# Tuning a nanobody against a DUF2383 protein

We start with a nanobody that sits across the helices of its target, a DUF2383 domain-containing protein from Siphonobacter.

The target: MATEMENLIDQLDLLVKINIDRTNGYTVAARDVEDPQLKVLFEKLGKESEDFAEDLGEVLKKYKQTPPETGTTAARFHQFWIDIKEKLLGKDRDAILSSCEAGDETALATYTEALAHDKIQTLPGLQVLLEGQQTIIAQDLLLIQSLRKEEKNISQA

The starting nanobody: EVQLVESGGGVVQPGGSLRLSCAASGFPVSERVMYWYRQAAGIERELIASIRRSGRTIYVDSVKGRFTISRDNSENTMYLQMNSLRAEDTGLYYCAAWEVTDEDIVLYWGQGTLVTVSS

Folding the sequences together gives this model.
Amino acid sequence: MATEMENLIDQLDLLVKINIDRTNGYTVAARDVEDPQLKVLFEKLGKESEDFAEDLGEVLKKYKQTPPETGTTAARFHQFWIDIKEKLLGKDRDAILSSCEAGDETALATYTEALAHDKIQTLPGLQVLLEGQQTIIAQDLLLIQSLRKEEKNISQA
Amino acid sequence: EVQLVESGGGVVQPGGSLRLSCAASGFPVSERVMYWYRQAAGIERELIASIRRSGRTIYVDSVKGRFTISRDNSENTMYLQMNSLRAEDTGLYYCAAWEVTDEDIVLYWGQGTLVTVSS
Repeated sequence: MATEMENLIDQLDLLVKINIDRTNGYTVAARDVEDPQLKVLFEKLGKESEDFAEDLGEVLKKYKQTPPETGTTAARFHQFWIDIKEKLLGKDRDAILSSCEAGDETALATYTEALAHDKIQTLPGLQVLLEGQQTIIAQDLLLIQSLRKEEKNISQA
Repeated sequence: EVQLVESGGGVVQPGGSLRLSCAASGFPVSERVMYWYRQAAGIERELIASIRRSGRTIYVDSVKGRFTISRDNSENTMYLQMNSLRAEDTGLYYCAAWEVTDEDIVLYWGQGTLVTVSS
């Protein structure tokens, strides 16, 4: 039977993998997207997730866990970042942004799951760290969503 | 012993500027991720900016373009340059650094420095 701490450590491991997925997806998107403003944004978002994965990896090392070096292998997570690569081939700006939105929504949901563990209430430093990372990703998602609205408005006008 | 001491707060008019300092002892500022938080009356502390070991910076949207976090390794001090200040920037400003201990992640806080933006 896994302890409450072991279950939280598994959730932190997942958060590292999610941030590696986000890093990889945005790095690929930044490389190949045509829009220079999106290229700059995607570079920023990839670096943010790289930083977040580093922070969480230091936490895992303290609990004598080897931090993941690769992203998720579960089909529901892996498919988002594969989808970004496929959408780049089609050069559809809104399709790329749609994949970014879905990936960011998955990341936020994963942080919400981690923060819902009862054990987190006894670890206020970790709680503050996770809440800060979640806040930044939530702001990124709102920006992605606003860019999608602008695309639809121009397209339909 | 880790210790953080903020300074540089004060009263300033809207549109004004202030530079906050966070003097660290017990660790080099380049070796830890460091943060600025603020707390308005009746509100919980909120993250506003961080600086990574690499020097890369992250900001919340409400301060992007107006605030700049930096550090000076020779003075072992982190700074927050605040420009274009608004009334909603009023609050107690804290610097923080974190460390993983055997039992938890500990955020070390300073005592805070008060910033008041008023006409």

Every structure and every effect on binding here is a computer's prediction, not a measurement. Numbering runs sequentially along each chain, without an antibody scheme.

The nanobody's CDR2 loop brings R52, R53 and R56 to an acidic stretch of the target: D51, E54, D55 and E58. In CDR3, W98 and V100 rest against target E58, D102 pairs with target K62, and I105 nestles against target V59, G125 and L126. We compare each variant with the working design, meaning the best so far.

## 1. Y35S, Y59R and E103R

With Y35S, Y59R and E103R, the modelled interface is about the same. Binder position 35 gives up only glancing contacts, and position 59 still just grazes target I136. R103 gains a hydrogen bond to target Y63, but through its backbone rather than its new charge. These positions look peripheral, and we keep the starting design.

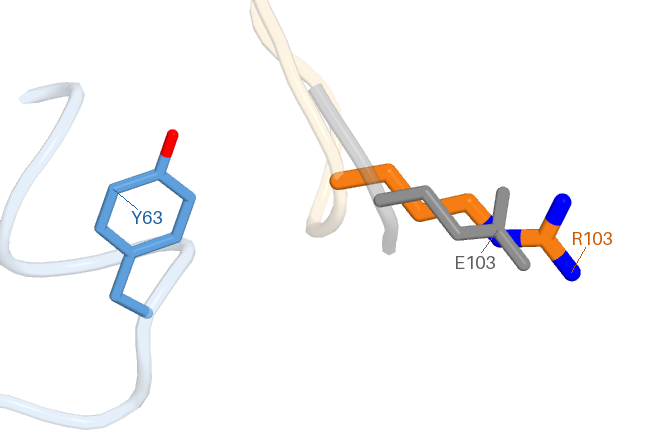
E103R, with the old side chain in gray, the new one in orange and target Y63 in blue. In every panel, a dashed line is a polar contact in that particular model; the text follows the consensus of the predictions, so the two can differ.

## 2. R52S and I105L

R52S and I105L make the modelled interface deteriorate sharply, leaving no reliable placement for the nanobody. R52 normally forms salt bridges with target D51 and D55, which a short, neutral serine cannot do. Leucine also reshapes the side chain facing target V59, G125 and L126, so either mutation could contribute.

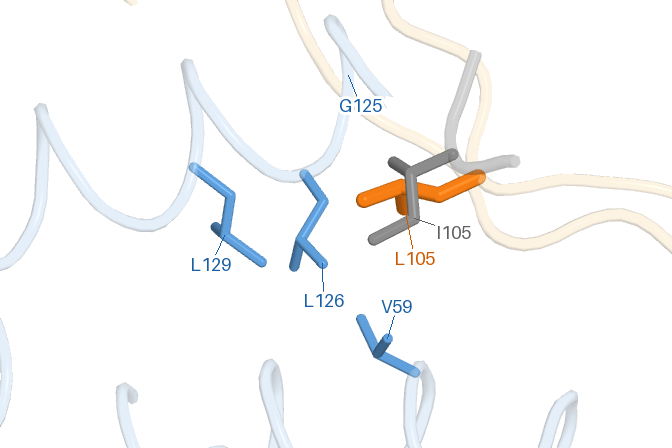
I105L beside target V59, G125, L126 and L129.

## 3. R56H and W98F

Here we try R56H with W98F, and the modelled interface deteriorates. The pose becomes too uncertain to read new contacts. Histidine, mostly uncharged, is probably a poor substitute in R56's salt bridge to target D51, while phenylalanine offers target E58 a smaller ring. This variant cannot separate the effects.

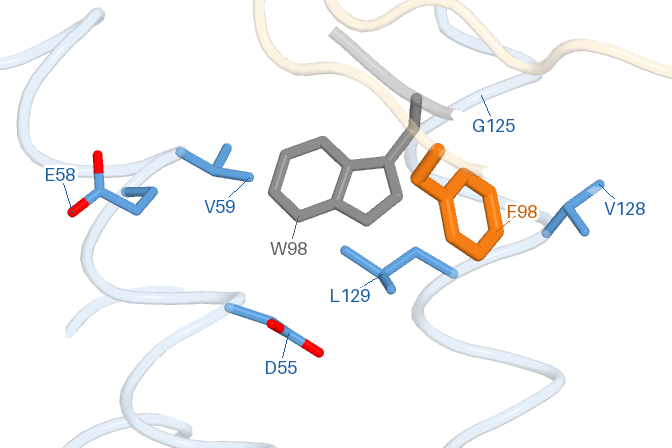
W98F with target D55, E58, V59, G125, V128 and L129.

## 4. I58L

I58L leaves the modelled interface essentially unchanged. The binder's isoleucine lies against target I136; leucine keeps that contact and also reaches target E48 and F52. Touching more of the target brings no evident advantage here, so I58 stays.

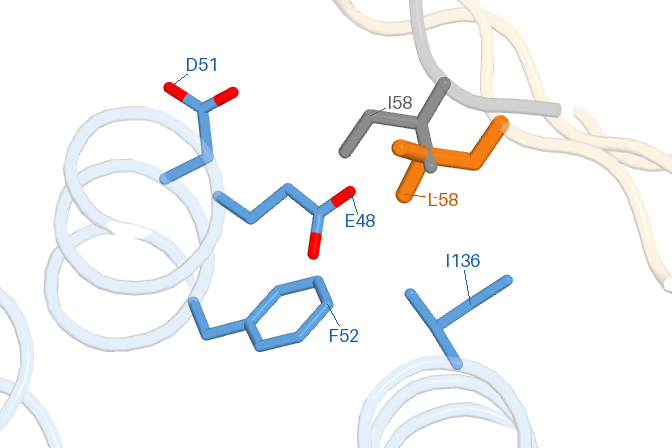
I58L near target E48, D51, F52 and I136.

## 5. I105Y

With I105Y alone, the modelled interface deteriorates. Tyrosine still meets target V59 but trades G125 and L126 for L129, and binder R53 loses its salt bridge to target E58. The large, flat ring may fit poorly between these helices, disturbing contacts farther away.

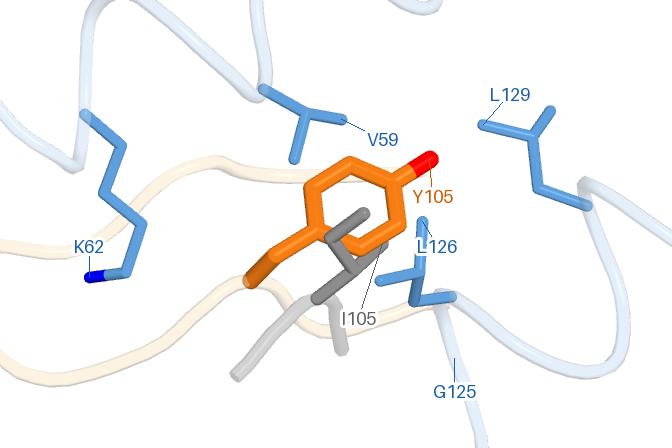
I105Y among target V59, K62, G125, L126 and L129.

## 6. R56W, I58L and D104R

Combine R56W, I58L and D104R, and the modelled interface deteriorates severely, with no dependable pose. Tryptophan cannot keep R56's salt bridge to target D51, and D104R reverses a charge beside target L123. Since I58L is neutral alone, suspicion falls on the other two mutations.

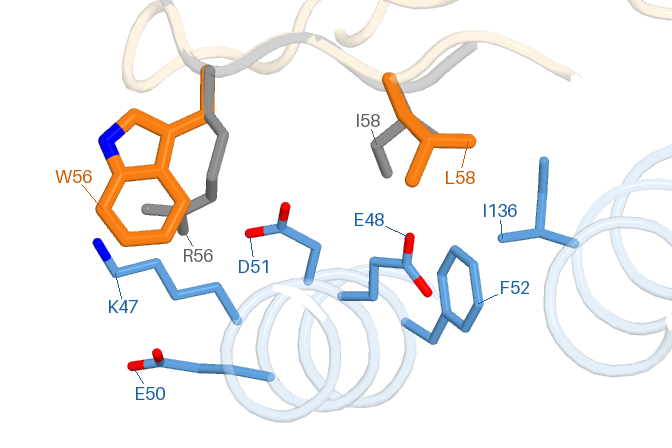
R56W and I58L, laid onto the earlier design's pose, with target K47, E48, D51, F52 and I136.

## 7. V100L and I105W

For V100L with I105W, the modelled interface deteriorates, and the nanobody's placement becomes doubtful. Both mutations add bulk where the binder already meets the target: V100 at E58 and K62, and I105 at V59, G125 and L126. Crowding is plausible and would agree with I105Y, though neither mutation is isolated.

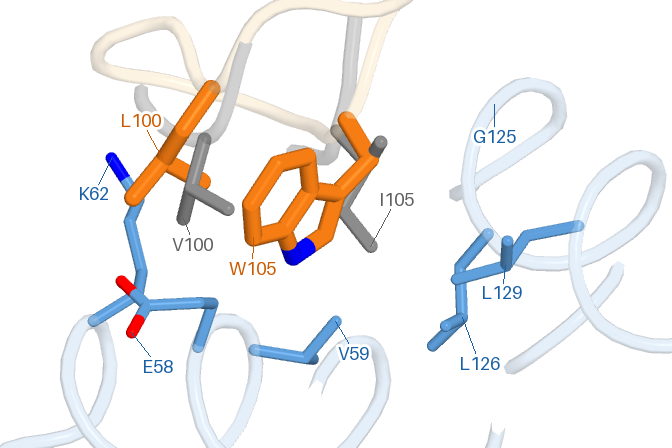
V100L and I105W facing target E58, V59, K62, G125, L126 and L129.

## 8. R52K

The single mutation R52K makes the modelled interface deteriorate greatly. No trustworthy pose remains, even though the charge is preserved. Arginine bridges target D51 and D55 and hydrogen-bonds to the D51 backbone. In this arrangement, lysine's shorter side chain and lone amino group apparently cannot replace that broad guanidinium group.

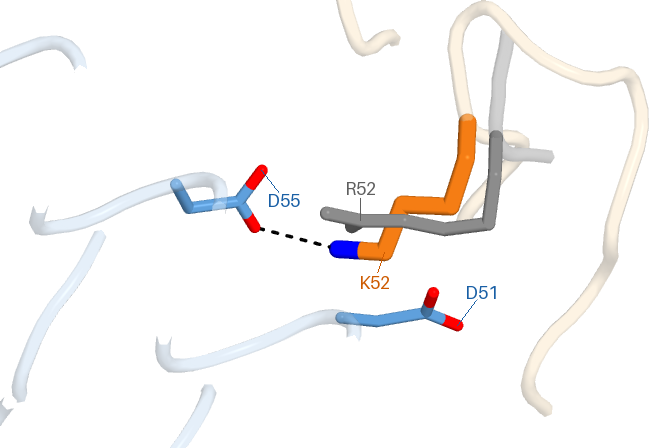
R52K opposite target D51 and D55.

## 9. E31K and E103W

With E31K and E103W, the modelled interface improves. The contacts do not explain why. Binder position 31 has no stable partner before or after, W103 loses glutamate's faint contacts with target Y63 and L123, and binder R53 lets go of target E54. Shedding negative charge might suit an acidic target, but that is conjecture. Both mutations enter the working design.

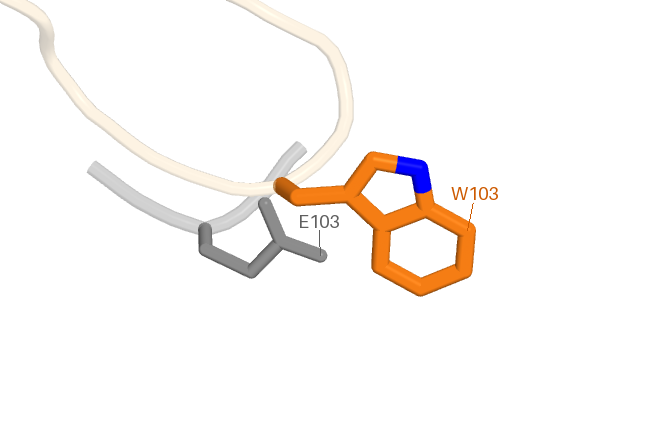
E103W, with no target residue close enough to draw.

## 10. R53K, W98F and W103E

Next come R53K, W98F and W103E, and the modelled interface improves. Where W98 contacts target D55, E58 and L129, F98 exchanges D55 for V59, a more natural neighbour for a nonpolar ring. K53 loses the salt bridge to target E58, and the restored E103 only brushes target K62.

Elsewhere, binder D102 gains a backbone hydrogen bond to target K62 and binder W109 meets target V128, while I105 leaves target G125 and L126. We carry all three mutations forward without crediting any one.

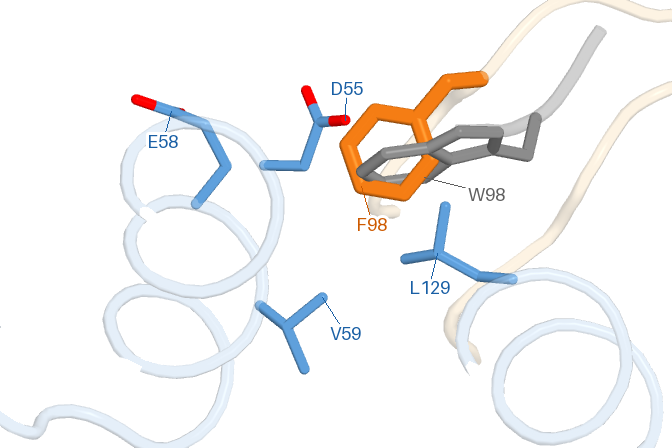
W98F beside target D55, E58, V59 and L129.

## 11. R52N and I58K

Under R52N and I58K, the modelled interface deteriorates badly, and no pose is convincing. Asparagine cannot reproduce R52's salt bridges to target D51 and D55. Lysine puts a charge where I58 meets the target's hydrophobic I136. Either could be costly.

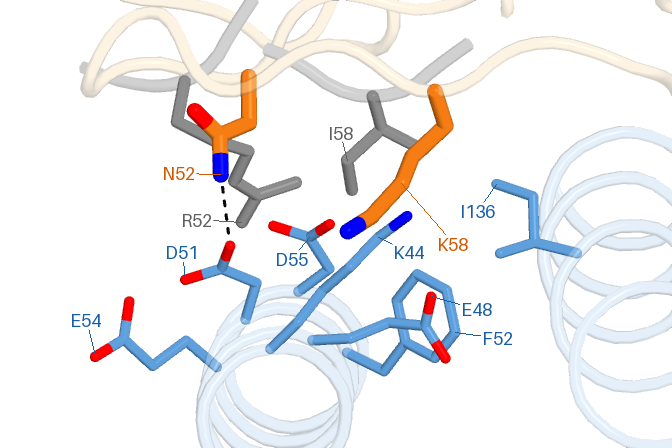
R52N and I58K with target E48, D51, F52, D55 and I136.

## 12. R52Q and K53R

With R52Q and K53R, the modelled interface improves. The nanobody shifts, and the restored R53 takes over R52's role, forming salt bridges with target D51 and D55, plus E54, and a hydrogen bond to the D51 backbone. Q52 now lies against target I136.

Binder R56 also reaches target E48 and I136, Y35 replaces Y37 against target V128, and L47 leaves target G132. So the acidic patch seems to need a well-placed arginine, which in this pose can come from position 53. The pair joins the working design.

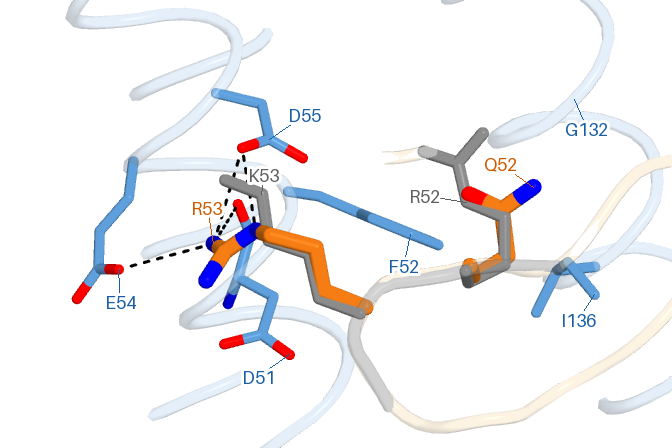
R52Q and K53R, with the old binder laid onto the new pose, near target D51, E54, D55 and I136.

## 13. R56W

R56W on its own makes the modelled interface deteriorate steeply. In the working design, R56 forms salt bridges with target E48 and D140, hydrogen-bonds to Q139 and rests on I136. Tryptophan holds no steady contact at all, suggesting that aromatic bulk cannot stand in for this charged network.

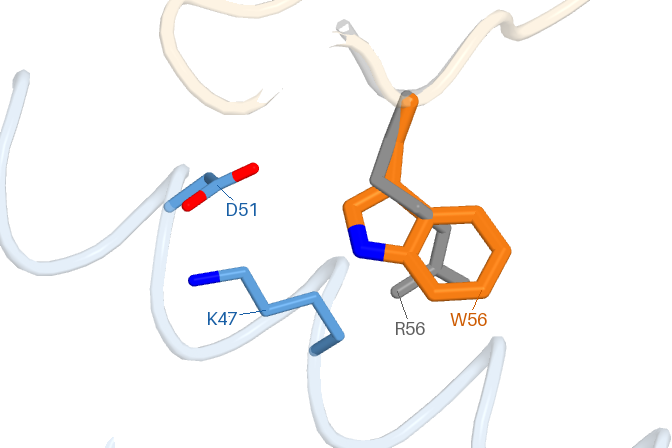
R56W, with the old binder laid onto the new pose, near target K47 and D51.

## 14. R56K

With R56K, the modelled interface holds about level. Lysine loses the hydrogen bond to target Q139 but retains the salt bridges to E48 and D140 and the contact with I136. Positive charge on a flexible side chain therefore seems to be what matters. The working design keeps R56.

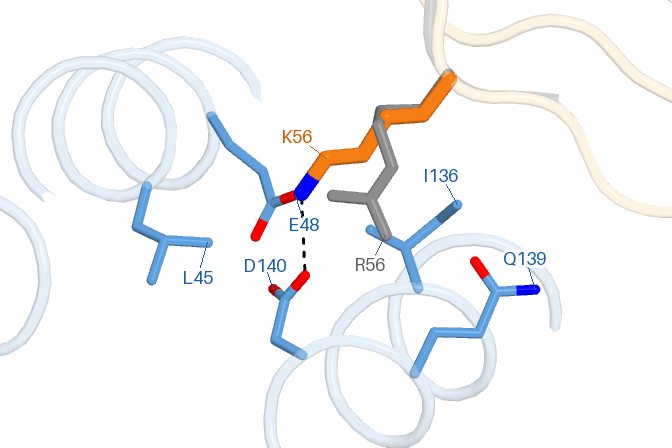
R56K among target L45, E48, I136, Q139 and D140.

## 15. R53S, D102E and E103R

Introduce R53S, D102E and E103R, and the modelled interface deteriorates drastically. Serine loses R53's whole network with target D51, E54 and D55. E102 drops the backbone hydrogen bond to target K62, which it and R103 merely skim.

The pose shifts too, pulling binder Q52 and R56 off target I136 and breaking R56's bridge to target E48. Despite some new contacts, losing R53 probably does most of the damage, though it is not tested alone here.

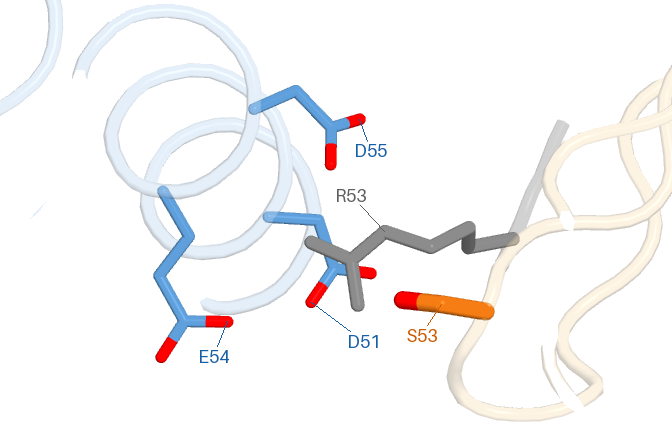
R53S opposite target D51, E54 and D55.

## 16. I105D

With I105D, the modelled interface improves. Isoleucine's contacts with target K62, Y63 and L126 give way to a hydrogen bond from aspartate to the target's G125 backbone. G125 lies near the start of a helix, where exposed backbone NH groups often welcome a carboxylate, which may explain the gain.

Binder V106 now meets target K62, F98 reaches target D55, and L47 replaces L107 against target V128, while D102 loses its backbone bond to K62. We carry I105D forward.

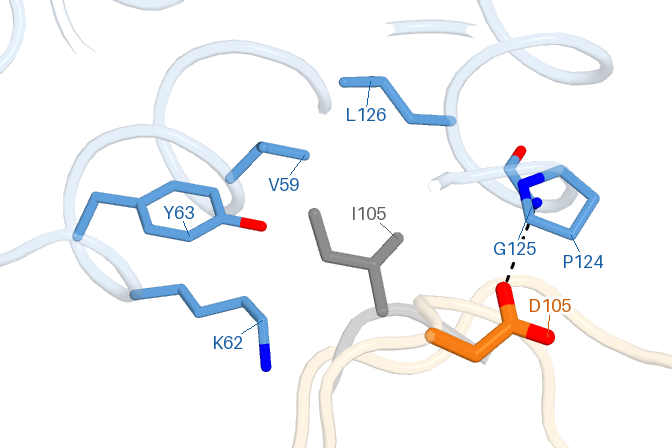
I105D with target V59, K62, Y63, P124, G125 and L126.

## 17. D102Q

D102Q makes little difference to the modelled interface. Aspartate only grazes target K62, whereas Q102 bonds to it through its backbone. Binder V100 gains a similar bond as T101 and E103 lose theirs. The loop appears simply to exchange equivalent contacts, and we keep D102.

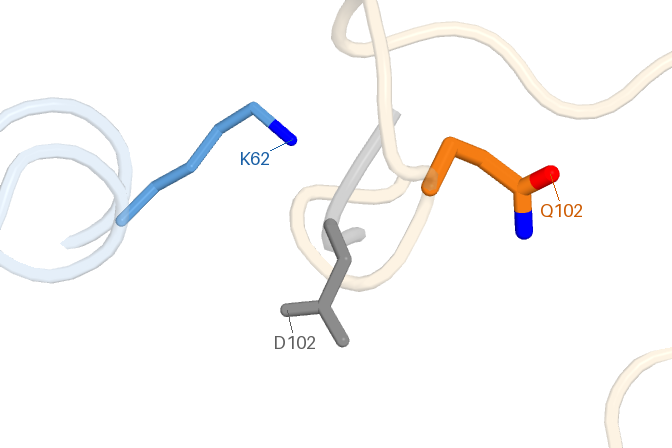
D102Q beside target K62, with the old binder laid onto the new pose.

## What the predictions favor

The best design overall is variant 16, which differs from the start by E31K, R52Q, W98F and I105D. Its modelled interface is greatly improved over the start and is confidently predicted.

Its sequence: EVQLVESGGGVVQPGGSLRLSCAASGFPVSKRVMYWYRQAAGIERELIASIQRSGRTIYVDSVKGRFTISRDNSENTMYLQMNSLRAEDTGLYYCAAFEVTDEDDVLYWGQGTLVTVSS

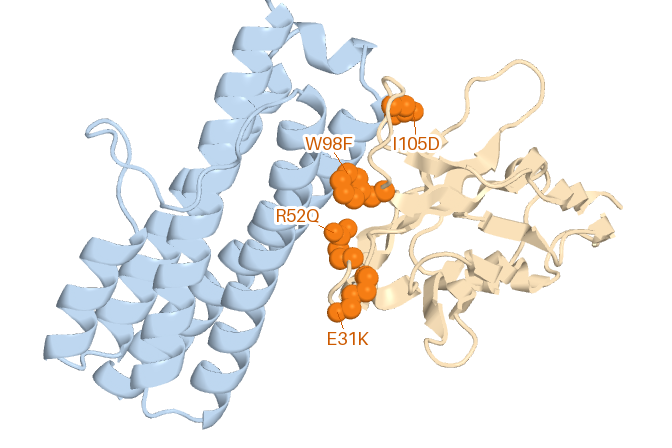
The final complex, with the target in pale blue, the binder in pale orange and side chains that differ from the start as orange spheres.

In CDR2, the predictions favor well-placed positive charge. Binder R53 engages target D51, E54 and D55, while arginine or lysine at 56 spans target E48 and D140. Alongside them, binder Q52 and I58 cover target I136.

In CDR3, they favor moderately sized nonpolar side chains: F98 against target V59 and L129, V100 against target E58, V59 and K62, and V106 against target G125 and L126. Aspartate at 105 meets the target's G125 backbone, and the loop's own backbone holds target K62, so the side chains at 102 and 103 appear less important.

The predictions argue against large aromatics at binder positions 56 and 105. They also argue against replacing the arginine on target D51 and D55, even with lysine, unless another arginine takes its place.